# Designing a minibinder against an integron gene cassette protein

The target is an integron gene cassette protein from Bacteria.

Target sequence: MRHLGKLRHTMSPKQDRYVLRLAWYDEEQWQLLCALVPDRGELDDTYEQWQQSARQAVREIESSGRKVERVSVNVLAMSEWCRERRVPLTGSARAEYVAQLTHGPRSGGA

Starting binder: QKEREERRKEKRRIIRKFEDPGFVVIVIIEEDEEGDKEIDIYINLSSHEPSEEAMEFLNFLFGGEPSEEEFEEFLERFERRR

This is the structural model for those sequences.
């Protein structure tokens, strides 16, 4: 017997609990990223390719009723953050940087 | 003030990461003192052609309202398949 799933689906306040943040690069930052990262082969060849797919991802997420925050990335600051932590500037570290930048209160050093 | 700081120290936090070429997702699940869960999702997308696994993950995230346990089970299955 399926009682509760439908009621939760109609107007979900839990969509406000899904805080979704997407690393966002402008063209200058994208070019810096391509020059600095050790995993360049995993990046799109051009900024336009990346931007098209990223915008499409945002549209799909927002069409599902969820909000997306685009988090502008300063690539040189991110690179320095990784260096201080002694980690390579990989996709994993880049995602962690964005999470640290937006999730908790700001520390005095950042 | 001190009580609020202690409550922050007592929050449970679960961090899970899905990592695929050109697509990384970090999921942070925090439980407040009342047992309510907050889910923060951080996405670094750097490829225009996400893998089928990345698309499956996105569909899971946005196709329903997964519970914390469903999230953890999905991530464990995904990590084992990689």
């Amino acid at each position: 017997m399926r009682h509760l799933g439908k009621l939760r689906h109609t107007m979900s306040p839990k969509q406000d609990r899904y805080v979704l943040r997407l690393a966002w690069y402008d063209e200058e930052q994208w070019q810096l990223l391509c020059a600095l990262v050790p995993d360049r082969g995993e990046l799109d060849d051009t900024y336009e390719q990346w931007q098209q797919s990223a915008r499409q991802a945002v549209r799909e997420i927002e069409s599902s009723g969820r909000k997306v925050e685009r988090v502008s990335v300063n690539v040189l600051a991110m690179s320095e953050w990784c260096r201080e932590r002694r980690v390579p500037l990989t996709g994993s570290a880049r995602a962690e940087y964005v999470a640290q930048l937006t999730h908790g209160p700001r520390s005095g050093g950042a | 003030q001190k009580e609020r700081e202690e409550r922050r120290k007592e929050k449970r936090r679960i961090i899970r990461k899905f990592e695929d070429p050109g697509f990384v997702v970090i999921v942070i699940i925090e439980e407040d003192e009342e047992g309510d869960k907050e889910i923060d999702i951080y996405i670094n997308l750097s490829s225009h052609e996400p893998s089928e696994e990345a698309m499956e993950f996105l569909n899971f995230l946005f196709g329903g309202e997964p519970s914390e346990e469903e999230f953890e089970e999905f991530l464990e299955r995904f990590e084992r398949r990689r």

Every structure and every outcome below is computed; no laboratory measurement of affinity supports them.

## 1. Tryptophan in place of Ile43

Ile43 sits on the binder's third strand. Its side chain lies against the target's Leu20 and Leu22, while its backbone pairs with Arg21 and Ala23. The variant underperforms the starting design in silico, so the starting design stays the best so far. The model does not settle on a position for Trp43, so its contacts can't be read. A likely reason is size: the large ring may not fit where isoleucine did.

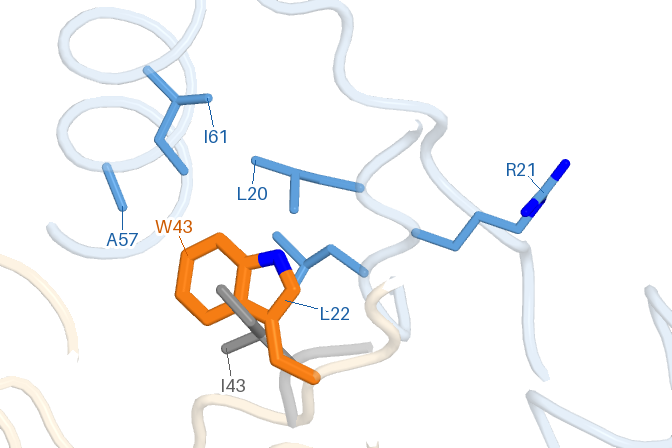
Tryptophan (orange) in place of Ile43 (gray), with the target's Leu20, Arg21, Leu22, Ala57 and Ile61 in blue. Dashes in these pictures mark polar contacts in a single prediction; a bond that most other predictions lack is treated as absent in the text.

## 2. Valine in place of Ile26

Ile26, on the second strand, rests against Ala95 and Glu96 of a target helix. With valine there, computed binding goes down, and the starting design is kept. The new side chain has no reliably placed contacts. Valine is smaller than isoleucine, so it probably fills less of the space facing that helix.

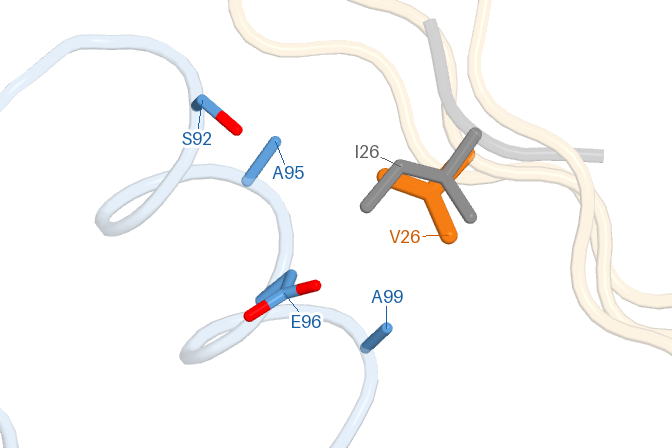
Valine in place of Ile26, with the target's Ser92, Ala95, Glu96 and Ala99.

## 3. Phenylalanine in place of Leu45

Leu45 lies near the end of the third strand, where its backbone hydrogen-bonds to the target's Trp50. The variant performs about level with the starting design in silico and is not carried forward. Phe45 keeps the backbone bond and adds contacts with Leu22, Trp50, Ser53, Ala54 and Ala57. Those extra contacts bring no visible gain, and the model doesn't show why.

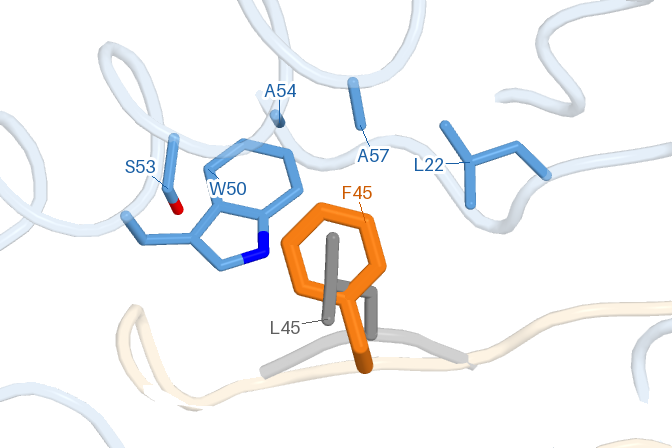
Phenylalanine in place of Leu45, with the target's Leu22, Trp50, Ser53, Ala54 and Ala57.

## 4. Tyrosine in place of Lys37 and tryptophan in place of Glu38

These neighbors open the third strand, and both only skim the target's Arg17. Changed together, they leave computed binding essentially where it was, and the starting design remains the best so far. Tyr37 now hydrogen-bonds to Arg17 through its backbone, and Trp38 lies against the same arginine. Added aromatic surface seems to count for little at this edge, though the pair can't separate one change from the other.

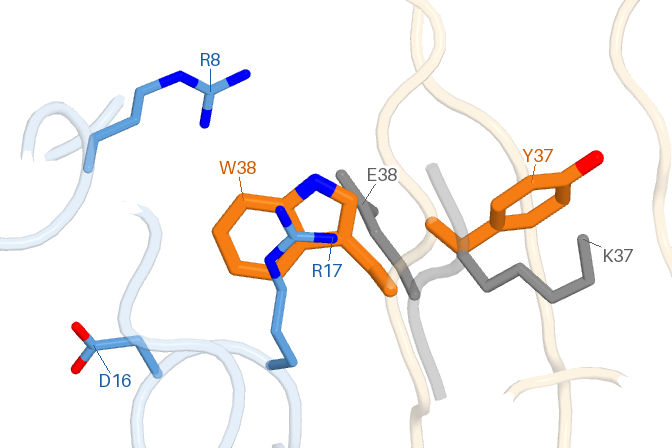
Tyrosine in place of Lys37 and tryptophan in place of Glu38, with the target's Arg8, Asp16 and Arg17.

## 5. Glutamine in place of Glu30

Glu30, on the second strand, hydrogen-bonds to the target's His103 and packs against it. Glutamine keeps the polarity but removes the negative charge. The variant and the starting design are close to a tie in silico, so nothing is carried forward. Gln30 has only a glancing contact with His103. The charge at this position is probably not critical to the predicted interface.

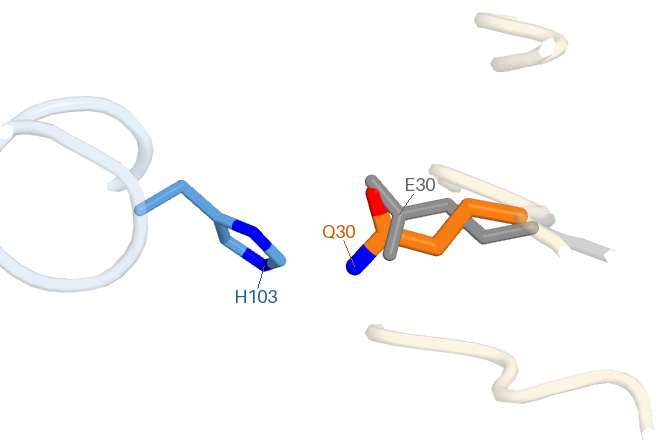
Glutamine in place of Glu30, with the target's His103.

## 6. Tryptophan in place of Leu58

Leu58 is on the binder's first helix and has no steady contact with the target. The tryptophan variant outperforms the starting design in silico and becomes the best design so far. Trp58 packs against Ala57, Glu60 and Ile61 of a target helix and hydrogen-bonds to Glu60. The likely benefit is that a large aromatic side chain reaches a surface that leucine left untouched.

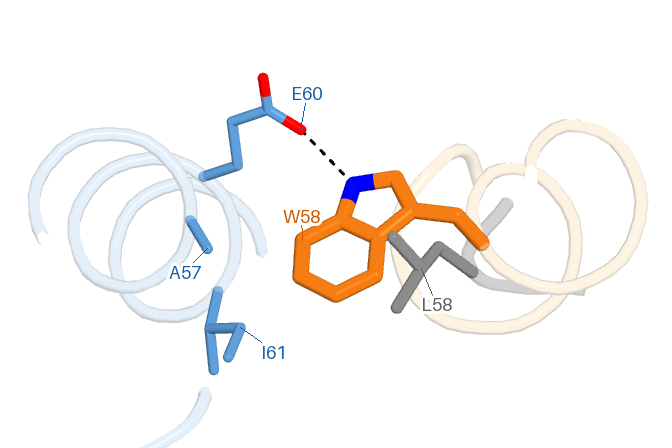
Tryptophan in place of Leu58, with the target's Ala57, Glu60 and Ile61.

## 7. Histidine in place of Val24 and tryptophan in place of Ile43

With Trp58 now in place, two strand positions change together. Val24 packs on the target's Gly91, Ser92 and Ala95; Ile43 touches Leu22 and pairs through its backbone with Arg21 and Ala23. Computed binding goes down, and the Trp58 design is kept. His24 loses Ala95, while Trp43 keeps its backbone pairing and adds Ile61. Lys17 also loses its hydrogen bond to Ser92. The bulk of Trp43 may be part of the problem, but this pair alone can't assign the blame.

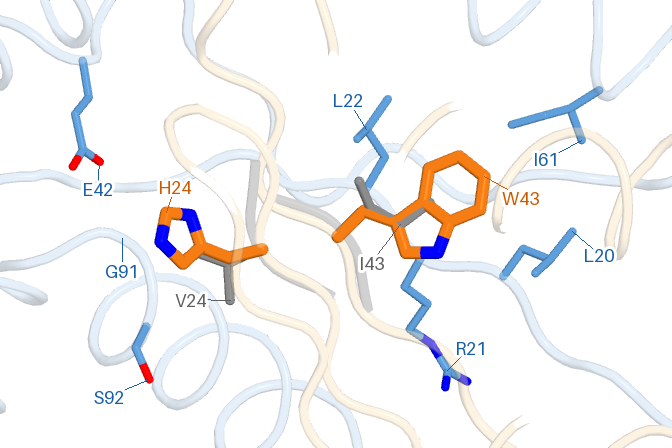
Histidine in place of Val24 and tryptophan in place of Ile43, with the target's Leu20, Arg21, Leu22, Glu42, Ile61, Gly91 and Ser92.

## 8. Lysine in place of Tyr42

Tyr42, in the middle of the third strand, packs on the target's Arg21, Val98, Ala99 and His103 and hydrogen-bonds to Arg21 and His103. The lysine variant underperforms by a wide margin in silico, and the best design so far is unchanged. Lys42 finds hydrogen bonds at Ala99 and Thr102 but gives up Val98 and His103. It also brings a positive charge close to Arg21. Like charges, together with the lost aromatic ring, plausibly explain the large drop.

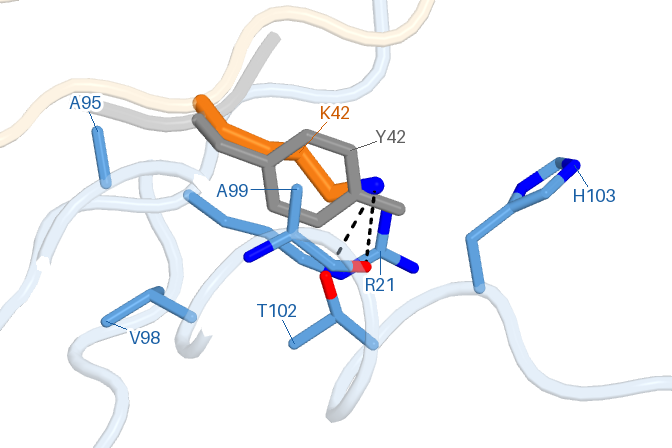
Lysine in place of Tyr42, with the target's Arg21, Ala95, Val98, Ala99, Thr102 and His103.

## 9. Leucine in place of Ile26

Ile26 still packs on the target's Ala95 and Glu96. Leucine has the same number of carbons in a different shape. In silico the result is about even, and isoleucine stays. Leu26 keeps Glu96 but loses Ala95. Together with the poorer valine variant, this suggests that side-chain size matters more here than exact shape.

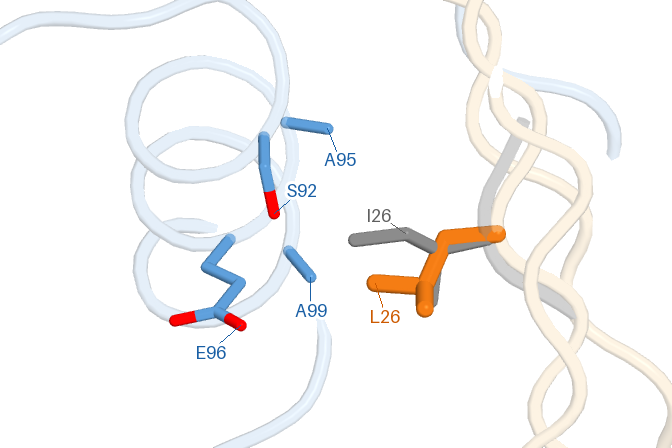
Leucine in place of Ile26, with the target's Ser92, Ala95, Glu96 and Ala99.

## 10. Lysine in place of Leu61

Leu61, on the first helix, hydrogen-bonds to the target's Arg66 through its backbone. The lysine variant underperforms the best design so far in silico and is dropped. The backbone bond survives, but the new positive charge sits near Arg66, and elsewhere the binder's Phe71 loses its contact with Tyr18. Repulsion between like charges is the likeliest cause.

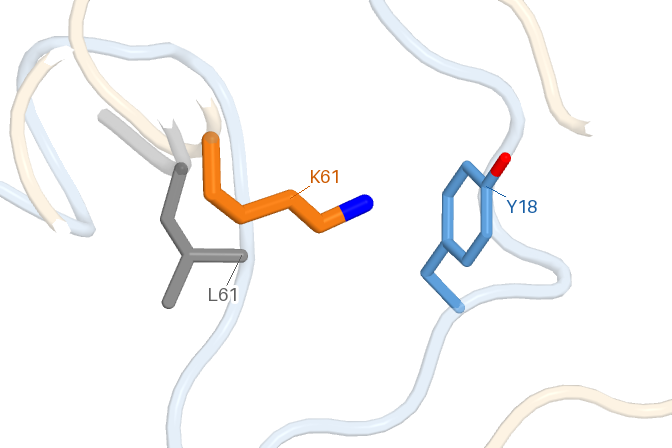
Lysine in place of Leu61, with the target's Tyr18.

## 11. Glutamate in place of Lys17 and valine in place of Glu65

Lys17, on the first strand, forms a salt bridge with the target's Glu96 and a hydrogen bond to Ser92. Glu65, in a loop, only grazes Gln15. Computed binding barely moves when both change, and the best design so far stands. Glu17 keeps the bond to Ser92 but loses the salt bridge, as expected from its reversed charge; Val65 gains a contact with Tyr18. Whether one change offsets the other can't be told from the pair.

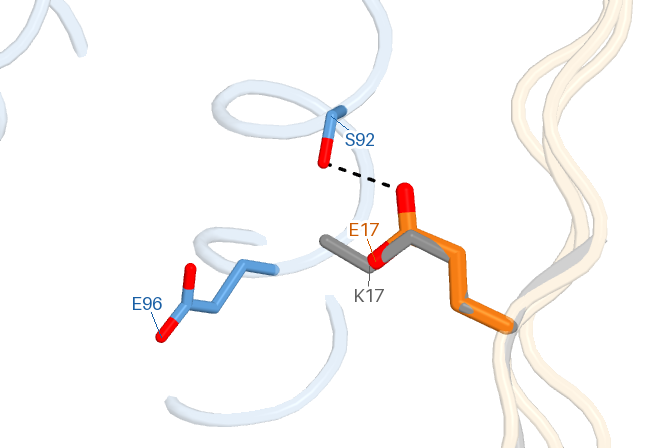
Glutamate in place of Lys17, with the target's Ser92 and Glu96.

## 12. Tyrosine in place of Asn44

Asn44, on the third strand, packs on the target's Ala23 and Ala95 and hydrogen-bonds to Tyr25. With tyrosine, computed binding goes down, so asparagine remains. Tyr44 actually gains contacts, including packing and a hydrogen bond with Arg94. Meanwhile the binder's Val24 loses Gly91 and Ser92. The larger ring may disturb its surroundings, though the contacts alone don't settle it.

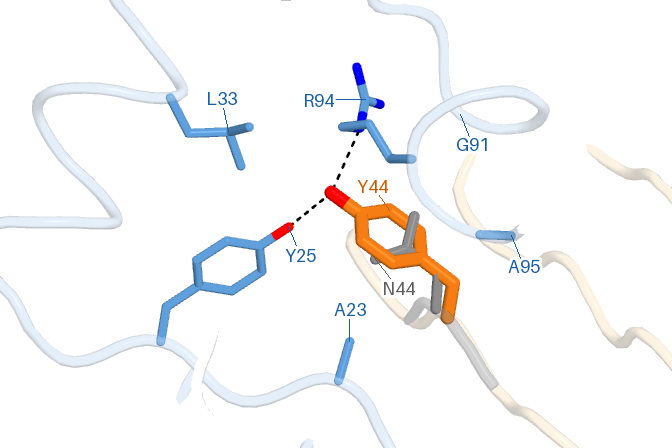
Tyrosine in place of Asn44, with the target's Ala23, Tyr25, Leu33, Gly91, Arg94 and Ala95.

## 13. Tryptophan in place of Ile43, with Trp58 present

This change now stands alone on the best design so far. Ile43 packs on the target's Leu22 and pairs through its backbone with Arg21 and Ala23. The variant underperforms in silico, and isoleucine is kept. Trp43 preserves those contacts and adds Ile61, but Trp58 loses its hydrogen bond to Glu60. Excess bulk remains the plausible explanation, since tryptophan does poorly here with or without Trp58.

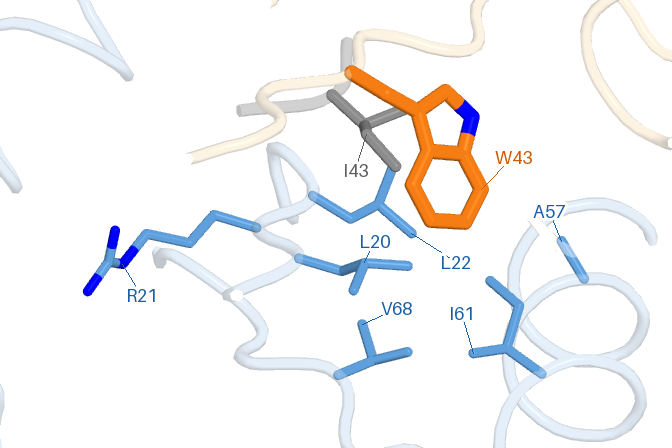
Tryptophan in place of Ile43, with the target's Leu20, Arg21, Leu22, Ala57, Ile61 and Val68.

## 14. Arginine in place of Ser47

Ser47 sits in the loop after the third strand, just brushing the target's Glu42 and Asp44. The arginine variant roughly matches the best design so far in silico and is not adopted. Arg47 packs on Glu42, but no salt bridge appears in the model. Opposite charge nearby is apparently not enough to improve the prediction.

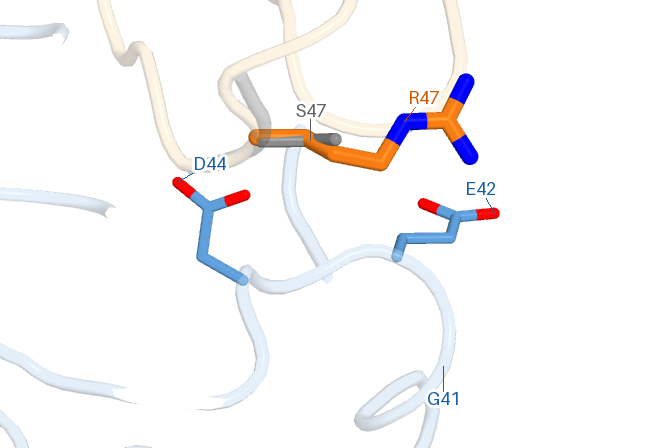
Arginine in place of Ser47, with the target's Gly41, Glu42 and Asp44.

## 15. Aspartate in place of Glu65

Glu65 makes only slight contact with the target's Gln15. Aspartate is shorter but carries the same charge. Computed binding stays about the same, and glutamate is retained. Asp65 merely grazes Arg66, while neighboring Gly64 gains a backbone hydrogen bond to that arginine. With so little contact before or after, a small effect is unsurprising.

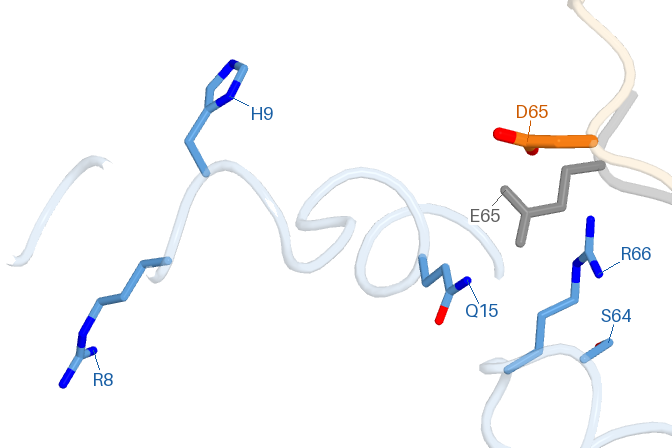
Aspartate in place of Glu65, with the target's Arg8, His9, Gln15, Ser64 and Arg66.

## 16. Lysine in place of Trp58

Trp58 packs on the target's Ala57, Glu60 and Ile61 and hydrogen-bonds to Glu60. Lysine swaps that aromatic surface for a positive charge. The two designs come out nearly equal in silico, and Trp58 stays. Lys58 forms a salt bridge with Glu60, which may compensate for the lost packing.

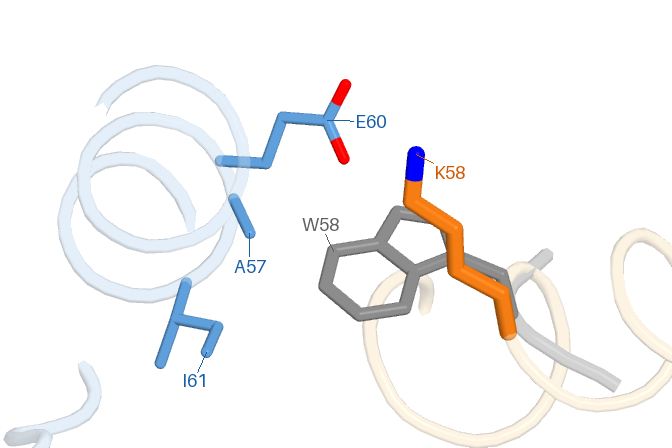
Lysine in place of Trp58, with the target's Ala57, Glu60 and Ile61.

## 17. Histidine in place of Phe62

Phe62, on the first helix, packs on the target's Leu20, Ile61, Ser64 and Arg66. Histidine is smaller and more polar. No clear difference in computed binding follows, so phenylalanine is kept. His62 holds on to Ile61 but loses the other packing. The prediction seems tolerant here, and the contacts don't explain why.

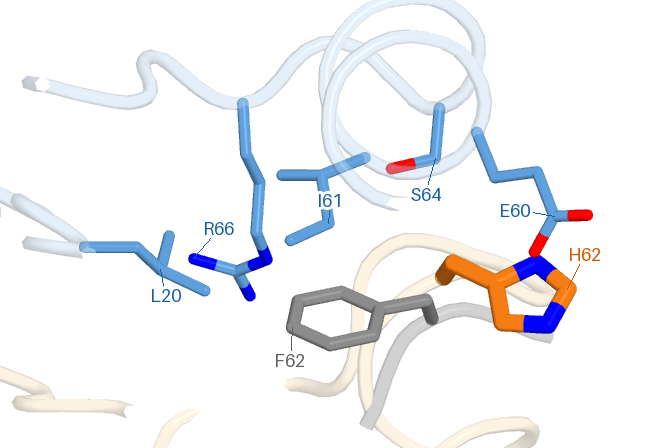
Histidine in place of Phe62, with the target's Leu20, Glu60, Ile61, Ser64 and Arg66.

## 18. Tyrosine in place of Lys37

Lys37, at the start of the third strand, only skims the target's Arg17. Tyrosine is tried here without any change at Glu38. The variant is on a par with the best design so far in silico and is not carried forward. Tyr37 touches Arg17 just as lightly, which probably explains the flat result.

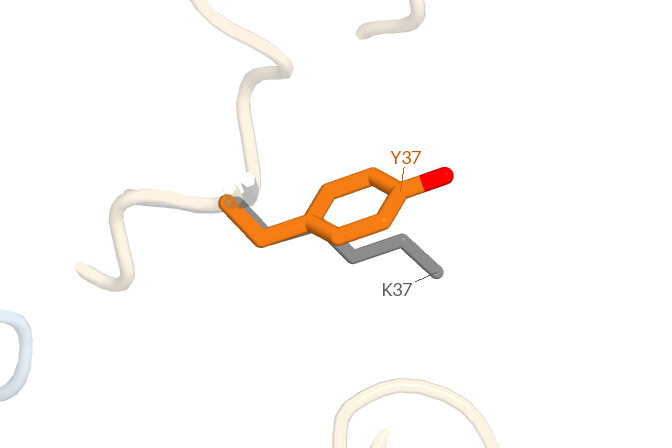
Tyrosine in place of Lys37; no target residue is close enough to be drawn.

## 19. Isoleucine in place of Glu10 and threonine in place of Asp40

Glu10, in a loop, has no steady target contact. Asp40, on the third strand, forms a salt bridge with the target's Arg21 and packs on His103. This double variant outperforms the best design so far by a large margin in silico and replaces it. Ile10 still touches nothing on the target. Thr40 gives up the salt bridge, keeps His103 and adds Val19, while Lys37 gains backbone pairing with Arg17. Threonine's uncharged side chain may suit the spot beside Val19, but the gain can't be divided between the two changes.

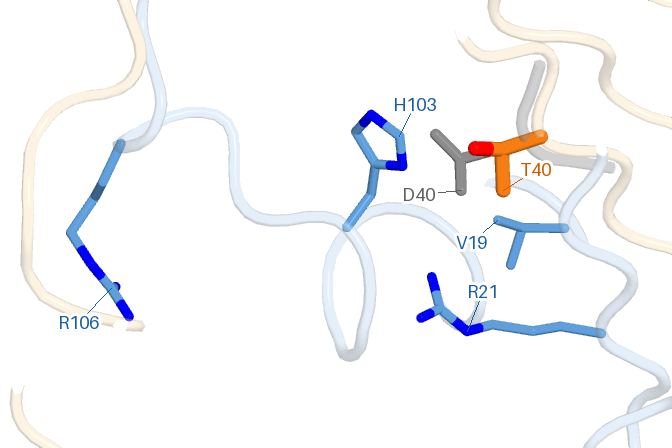
Threonine in place of Asp40, with the target's Val19, Arg21, His103 and Arg106.

## The overall best design

The last variant is the best overall. It carries Trp58, Ile10 and Thr40, and its computed binding is far better than the starting design's.

Final binder: QKEREERRKIKRRIIRKFEDPGFVVIVIIEEDEEGDKEITIYINLSSHEPSEEAMEFWNFLFGGEPSEEEFEEFLERFERRR

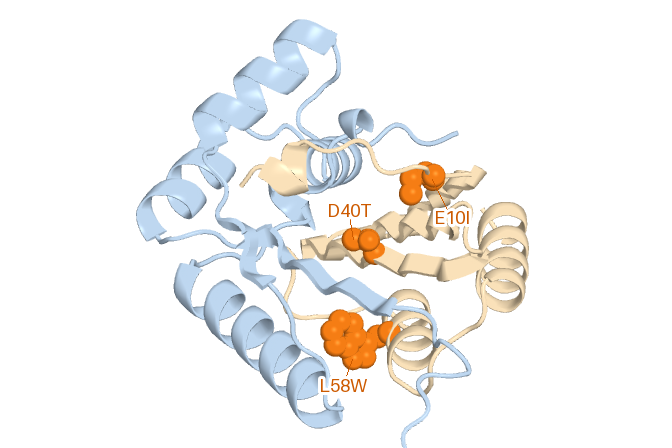
The whole final complex, with the target in pale blue, the binder in pale orange and the side chains that differ from the start as orange spheres.

## What this target wants from a binder

The predictions favor a binder whose third strand pairs, backbone to backbone, with the target strand running from Arg17 to Ala23. Ile39, Ile41 and Ile43 carry that pairing. At position 43, keep isoleucine and avoid tryptophan, which lowers computed binding on both backgrounds tried.

Tyr42 deserves the most protection. It needs an aromatic side chain that can also hydrogen-bond, reaching Arg21 and His103; lysine is strongly disfavored. At position 26, facing Ala95 and Glu96, isoleucine or leucine is favored over the smaller valine. Asn44 is better left alone than enlarged to tyrosine.

On the first helix, position 58 should engage Ala57, Glu60 and Ile61. Tryptophan improves on leucine, and lysine looks about as good as tryptophan, so either packing or a charge opposite Glu60 may serve. Position 61 should not be lysine, which brings a positive charge near Arg66.

Threonine at 40 with isoleucine at 10 is strongly favored as a pair; neither has been tested alone. Lys17 offers a sensible salt bridge to Glu96, yet its loss, tested only alongside a change at 65, costs nothing visible.

Positions 30, 37, 45, 47, 62 and 65 tolerate the changes tried. The broader lesson is that added contacts don't guarantee better predicted binding: fit and compatible charge matter too.